Engineer: The target is a DUF2750 domain-containing protein from Micromonosporaceae.

Target sequence: MSLSGAHKAAFRREVTQEGRVFSIRDGNGFPAPAGNDGRRSVPFWSKPTRAQLIVKHVEAYHDFEVVPIPIDEWLSRWMADLEHDGLLVGVNWAGGKATGFDLTPGQVLRWFAELETAVPAETPAVARS

Starting nanobody, numbered sequentially along the chain: QVQLQESGGGLVQAGGSLRLSCAASGSINSNYNMGWYRQAPGKEREFVAAIFFDGSTYYADSVKGRFTISRDNAKNTVYLQMNSLKPEDTAVYYCAVRRFITHYSPYWGQGTQVTVSS

Modelled complex:
């Protein structure tokens, strides 16, 4: 499962700029639907508006609340907890079926560690540098 | 591993109050989400209330304004104050504890019976 393409670049860029990641939650907690391979993923979005579209347009998530997660907490506590439970990270799921790319917590950590080593991003989204 | 012990259930007349408690022990800390579910005979288990690690609370519409969830992190205990009880509240109430990133597989208590007579 390779991390490439515009979807990954958009997510990492937007999360880094915002300092936050977004998910959705109801009284039962965060959703963890099963994908085609039977593995369950918890979804995350790089902007609240991306998550809000899912809540608005996907009936299964209609009553969910968009909640922010600080990036440092997401990369530490959240990734460790998801790994412990064998859960994947859903990245910017979109559309009426709320589908998209899924990554392991380890893949997320490596992905964001590449950015934190001050290696210049191939994308020009770091407009202030 | 987490063990849960509910208490505080019983028989009460409509309009009365009960306070449920659930003490959690084992490998648990203040980062766990805690909640209450209930199951009436012939029905599926349903959500009642939850308190998350960040202090946020959620309630089923049927109990809003009547039930209050709270927690004591020093004791790893969650409480459900149930006021203005109705016969429709009759059920076995289950404590549920989840890791701070919750998902479909909580730790469950054994359940405590609440019976509200009219």
């Amino acid at each position: 499962m390779s991390l490439s393409g515009a979807h990954k670049a958009a997510f990492r860029r937007e999360v880094t700029q915002e300092g936050r990641v977004f998910s959705i939650r109801d009284g039962n907690g965060f959703p963890a639907p099963a994908g085609n391979d039977g593995r369950r993923s918890v979804p995350f979005w790089s902007k609240p508006t991306r998550a809000q579209l899912i809540v608005k347009h996907v009936e299964a998530y209609h009553d969910f609340e968009v909640v922010p997660i600080p990036i440092d907490e997401w990369l530490s506590r959240w990734m460790a907890d998801l790994e412990h439970d064998g859960l994947l990270v859903g990245v910017n799921w979109a559309g009426g079926k709320a589908t998209g790319f899924d990554l392991t917590p380890g893949q997320v950590l490596r992905w964001f560690a590449e950015l934190e080593t001050a290696v210049p991003a191939e994308t020009p989204a770091v407009a202030r540098s | 591993q987490v063990q849960l012990q509910e208490s505080g259930g019983g028989l009460v007349q409509a309009g009365g109050s009960l306070r449920l408690s659930c003490a959690a022990s084992g490998s648990i800390n203040s980062n766990y989400n805690m909640g209450w579910y209930r199951q009436a005979p012939g029905k599926e288990r349903e959500f009642v209330a939850a308190i998350f690690f960040d202090g946020s609370t959620y309630y089923a519409d049927s109990v809003k304004g009547r039930f209050t969830i709270s927690r004591d992190n020093a004791k790893n205990t969650v409480y459900l104050q149930m006021n203005s009880l109705k016969p429709e509240d009759t059920a076995v109430y289950y404590c549920a504890v989840r890791r701070f990133i919750t998902h479909y597989s909580p730790y469950w208590g054994q359940g405590t019976q609440v019976t509200v007579s009219s």

Analyst: Every structure and binding effect here is inferred by computation rather than measured.

Engineer: Can you tell me whether the binder substitution H103R improves or worsens binding?

Analyst: It is predicted to improve it, and the variant becomes the current lead. In the binder's CDR3 loop, His103 only grazes target Asn28, Phe30 and Ala32. Arg103 forms a salt bridge with target Asp26, hydrogen-bonds to the Gly29 backbone, and lies against Asn28, Gly29, Phe30 and Phe64. Its reach and positive charge probably suit this acid-bearing target loop.

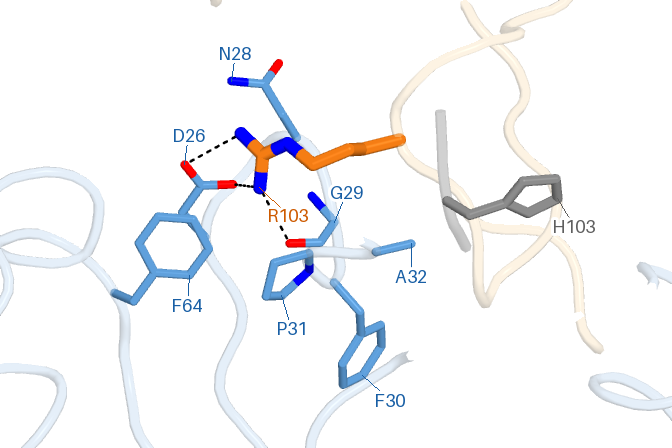
H103R beside target Asp26, Asn28, Gly29, Phe30 and Phe64, with the old side chain gray, the new one orange and target residues blue. The close-ups each come from a single predicted structure, whose polar contacts are dashed; only those that persist from model to model count as bonds in the text.

Engineer: How would you characterise the impact of S30N, F52I and I101R on the bound state?

Analyst: The modelled complex is greatly destabilised. In the lead, binder Ser30 has no lasting contact, Phe52 rests on target Arg25, Gly27 and Gly29, and binder Ile101 meets target Asp81 and Leu82. Disrupted packing may be responsible, but the variant has no reliable pose to show it.

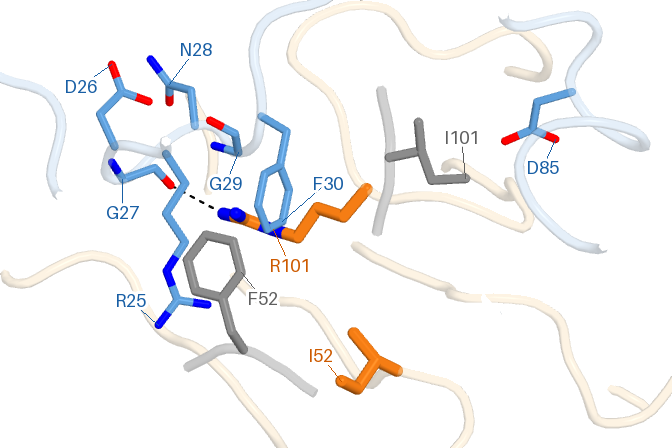
I101R and F52I with target Arg25, Gly27, Gly29 and Asp85.

Engineer: Give me a call on D54N with R103Y: keep, cut, or indifferent?

Analyst: Cut; predicted binding is far worse. The pair removes the charges behind two salt bridges, binder Asp54 to target Arg25 and binder Arg103 to target Asp26. Either loss could matter, and the new side chains cannot be placed with confidence.

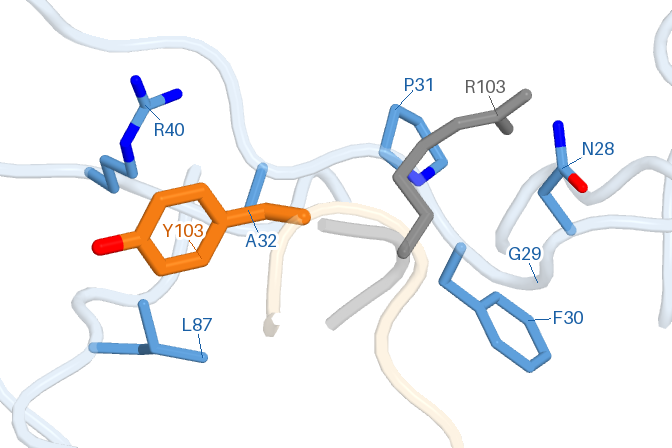
R103Y near target Asn28, Phe30, Ala32 and Arg40.

Engineer: Could A50H, R99A and R103N weaken the interaction?

Analyst: Yes, they are expected to weaken it severely, leaving no dependable pose. In the lead, binder Arg99 bonds to target His84 and Asp85, which an alanine side chain cannot do. Binder position 103 also loses its charge opposite target Asp26, and histidine may crowd the spot where binder Ala50 skims target Gly27. This step cannot separate those effects.

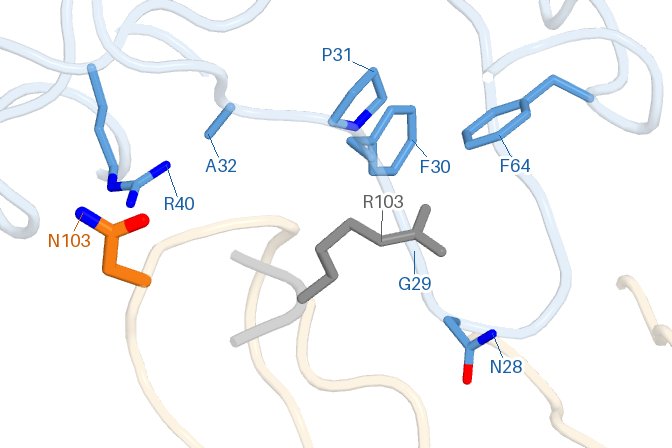
R103N laid onto the earlier design's pose, with target Asn28, Gly29, Phe30 and Phe64.

Engineer: Does F52I with Y58F improve or worsen binding?

Analyst: It worsens predicted binding sharply. In CDR2, binder Tyr58 hydrogen-bonds to target Arg25 and Glu65 while lying along Arg25, Asp26 and Gly27. Phenylalanine keeps the ring but lacks the hydroxyl, and F52I removes another ring from the same patch. Both are plausible costs, though the variant's placement is uncertain.

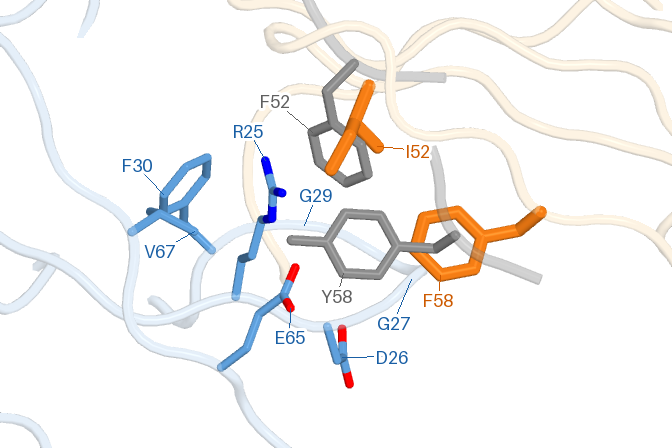
Y58F and F52I with target Arg25, Asp26, Gly27 and Glu65.

Engineer: What do F53S, Y58N and Y104V do to the bound state?

Analyst: They strongly destabilise it in the prediction, and no credible arrangement emerges. Three binder aromatics shrink at once: Phe53, which has only glancing contacts; Tyr58, the partner of target Arg25 and Glu65; and Tyr104, which sits against target Ala32 and Arg40. The shorter replacements probably cannot cover the same surface.

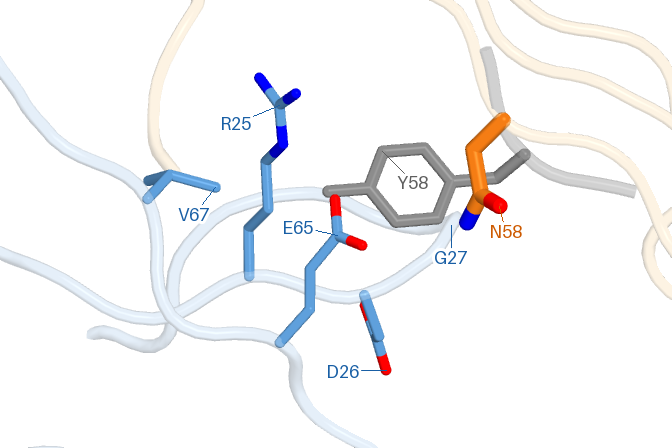
Y58N beside target Arg25, Asp26, Gly27 and Glu65.

Engineer: Keep, cut, or indifferent on F52H with R103H?

Analyst: Keep; computed binding improves, making this the current lead. Where binder Phe52 offers only packing, His52 hydrogen-bonds to target Arg25 and the Gly27 backbone while still resting on Gly27. Binder His103 gives up the salt bridge and settles against target Ala32, Arg40 and Leu87, while binder Tyr104 leaves target Arg40.

Since R103H restores the original residue, this design differs from the start only by F52H. That points to histidine at 52 as the gain, probably because a compact polar ring can both pack and hydrogen-bond.

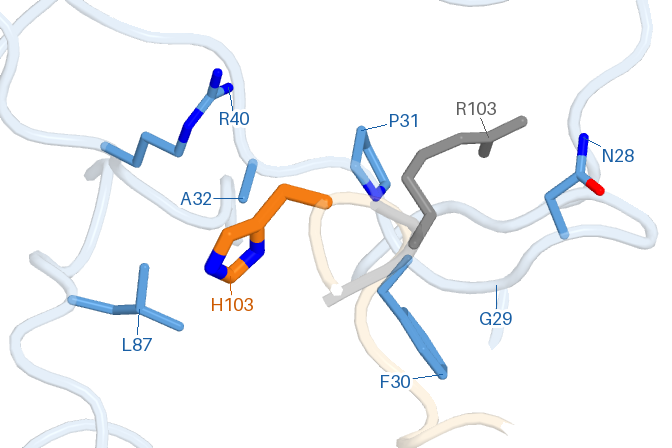
R103H with target Ala32, Arg40 and Leu87.

Engineer: Could H52Y, S56D and F100I weaken the interaction?

Analyst: Yes, the predicted weakening is large. Binder Tyr52 merely brushes target Arg25 and Phe30, losing histidine's hydrogen bonds. Binder Asp56 makes no steady contact, whereas serine bonds to target Arg25, so a nearby opposite charge does not guarantee a salt bridge. Binder Ile100 still meets target Trp78, adds Asp81 and Leu82, and trades a backbone bond with Phe30 for one to Asp85. Those additions apparently fail to offset the losses.

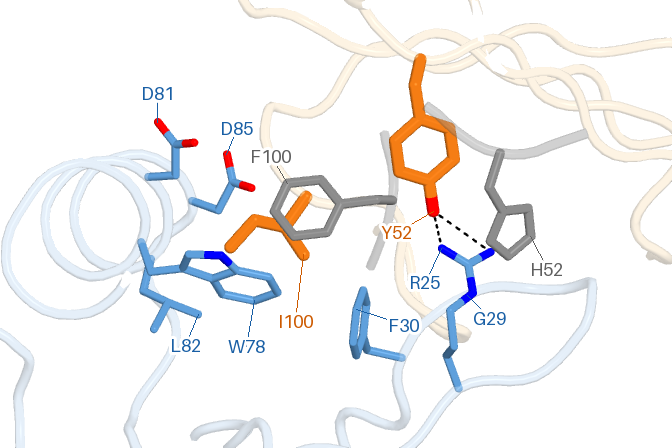
F100I and H52Y with target Arg25, Phe30, Trp78, Asp81, Leu82 and Asp85.

Engineer: Can you tell me whether T102A improves or worsens binding?

Analyst: Neither; it looks about neutral in the prediction, so the lead retains threonine. Both binder residues lie against target Asn28 and Gly29 and bond backbone to backbone with Phe30. Alanine loses threonine's additional bond to that backbone, which suggests the hydroxyl contributes little.

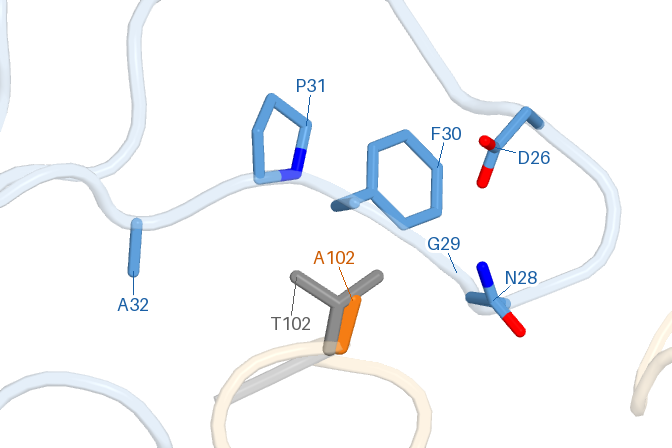
T102A beside target Asn28, Gly29 and Phe30.

Engineer: How would you characterise the impact of N33F?

Analyst: The modelled bound state is heavily destabilised. In CDR1, binder Asn33 hardly reaches target Gly29, whereas phenylalanine presses on Arg25, Gly29 and Phe30. The pose shifts, and binder Asn29, Ser30 and Asn31 gain hydrogen bonds to target Asp81, Arg77 and Trp78, respectively. However, binder His52 loses both its bond and its packing with target Gly27. The added bulk seems to displace contacts worth more than those it creates.

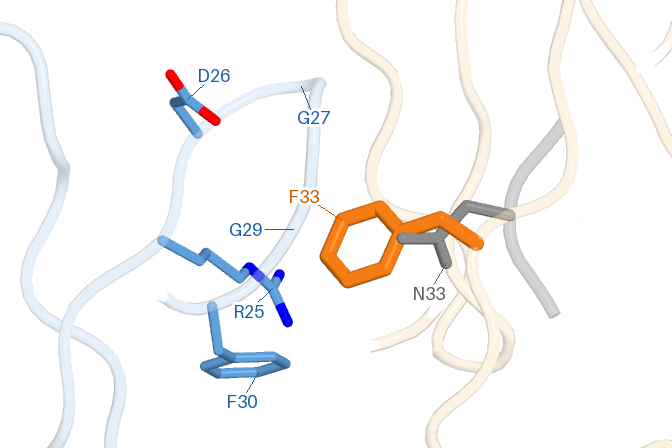
N33F with target Arg25, Gly27, Gly29 and Phe30.

Engineer: What is your call on S56G with F100E?

Analyst: Cut; expected binding falls steeply. Binder Gly56 loses serine's hydrogen bond to target Arg25. Binder Glu100 keeps the backbone bond with target Phe30 but leans on that residue instead of Trp78. Binder His52 exchanges its Arg25 bond and Gly27 packing on the target for Arg25 packing and an Asp26 backbone bond. Binder Tyr58 also stops packing against target Glu65, while binder Arg98 gains packing on target Asn28. A looser hold on Arg25 and an acid replacing an aromatic may both contribute.

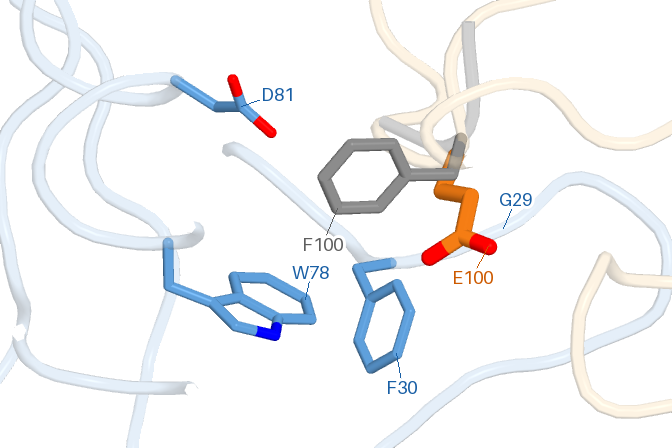
F100E near target Gly29, Phe30, Trp78 and Asp81.

Engineer: Could Y58R weaken the interaction?

Analyst: Yes, drastically by prediction, and no trustworthy pose remains. This step isolates binder Tyr58, which hydrogen-bonds to target Arg25 and Glu65 and packs against both, plus Asp26 and Gly27. Arginine removes the ring and hydroxyl and would bring positive charge near target Arg25, probably a poor match.

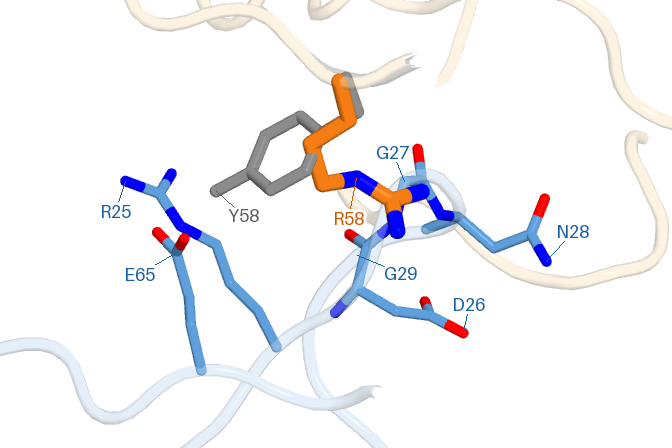
Y58R laid onto the earlier design's pose, with target Arg25, Asp26, Gly27 and Glu65.

Engineer: Is binding better or worse with R98S and I101P?

Analyst: Much worse, as computed. In the lead, binder Arg98 hydrogen-bonds to the side chain and backbone of target Asn28, and binder Ile101 nestles against target Val42 and Leu87. Serine may be too short, and proline may distort CDR3, but the variant's structure is too uncertain to tell.

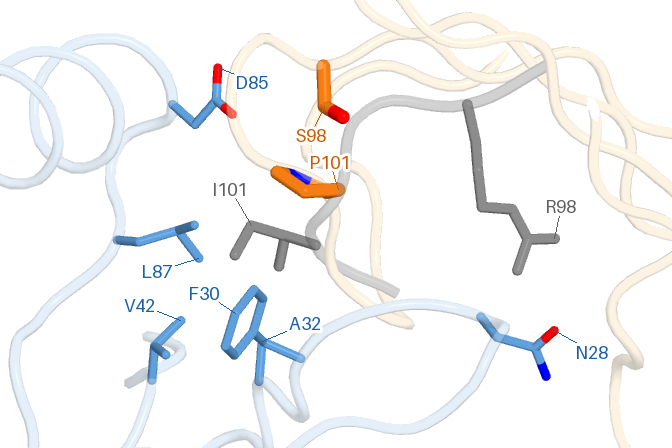
I101P and R98S with target Asn28, Val42 and Leu87.

Engineer: How do N33D and F100Y affect the bound state?

Analyst: They are predicted to destabilise it greatly, with no convincing pose. Binder Asn33 only grazes target Gly29, while binder Phe100 touches target Trp78 and shares a backbone bond with Phe30. The added charge or hydroxyl might be costly to bury, but the contacts do not explain so large a drop.

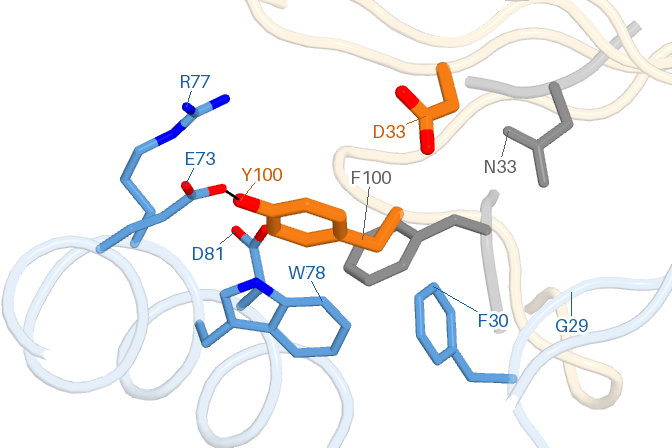
F100Y and N33D with target Gly29, Phe30 and Trp78.

Engineer: Give me a call on I101L, T102A and H103R.

Analyst: Keep; predicted binding improves, and all three enter the current lead. Binder Leu101 lies against target Phe30, Trp78, Asp81 and Leu82, in place of isoleucine's contacts with Val42 and Leu87. Binder Ala102 gives up threonine's hold on the target loop and just brushes Asp85. Binder Arg103 leaves histidine's site to regain the salt bridge to target Asp26, the Gly29 backbone bond and packing on Asn28 and Phe64. Binder Tyr104 returns to target Ala32 and Arg40. CDR3 appears to reseat as a unit, so no single substitution gets the credit.

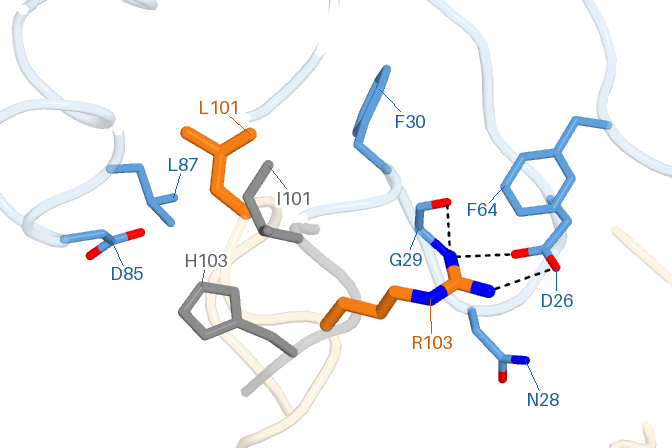
I101L and H103R with target Asp26, Asn28, Gly29, Phe30 and Phe64.

Engineer: Could N31K, D54I and R98L weaken the interaction?

Analyst: Yes, the expected loss is large, and the binder cannot be reliably positioned. In the lead, binder Asn31 hydrogen-bonds to target Arg77 and Asp81, binder Asp54 pairs with target Arg25, and binder Arg98 bonds to the target's Asn28 backbone. Hydrocarbon side chains cannot replace the latter two interactions, and lysine may be repelled by target Arg77.

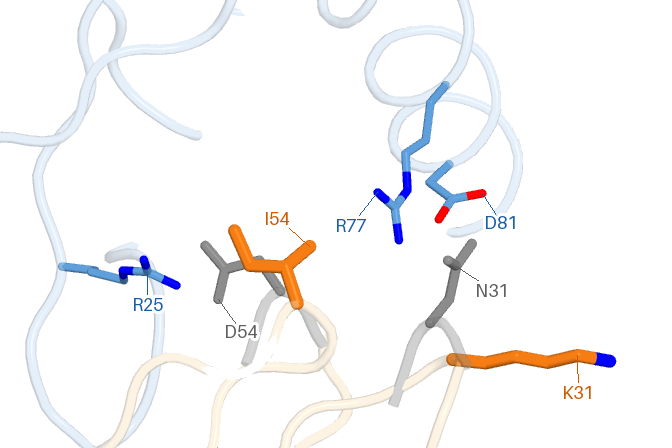
N31K and D54I laid onto the earlier design's pose, with target Arg25, Arg77 and Asp81.

Engineer: Which design comes out best overall?

Analyst: The one carrying F52H, I101L, T102A and H103R. It is predicted to bind far better than the start, with a confidently modelled interface.

Final sequence: QVQLQESGGGLVQAGGSLRLSCAASGSINSNYNMGWYRQAPGKEREFVAAIHFDGSTYYADSVKGRFTISRDNAKNTVYLQMNSLKPEDTAVYYCAVRRFLARYSPYWGQGTQVTVSS

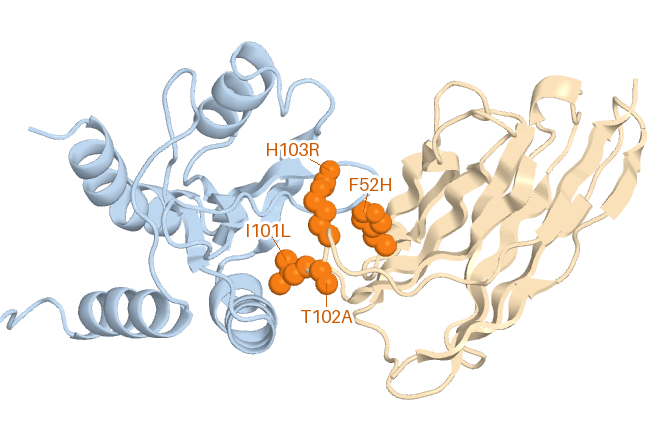
The whole final complex, with the target pale blue, the binder pale orange and side chains that differ from the start as orange spheres.

Engineer: What does this target want from a binder?

Analyst: Around target Arg25 and the loop that follows it, the predictions favor a polar CDR2: a compact hydrogen-bonding ring at 52, an acid at 54, a small hydroxyl at 56 and tyrosine at 58. The evidence is most direct for His52 and Tyr58. Binder framework residues Tyr37 and Phe47 support this patch at target Asn28 and Gly27.

In CDR3, they favor hydrophobic Phe100 and Leu101 against target Phe30 and the helix bearing Trp78. Binder arginines at 98, 99 and 103 reach the target's Asn28 backbone, Asp85 and Asp26, respectively, though histidine also serves at 103. Binder Tyr104 covers target Ala32 and Arg40, binder Asn31 bonds to the helix, and position 102 tolerates alanine.

They disfavor a bulky ring at binder position 33 and arginine at 58. Combinations that strip aromatic packing or remove the partners of target Arg25 also fare poorly, and new contacts appear to be a bad trade when they loosen the hold on that target loop.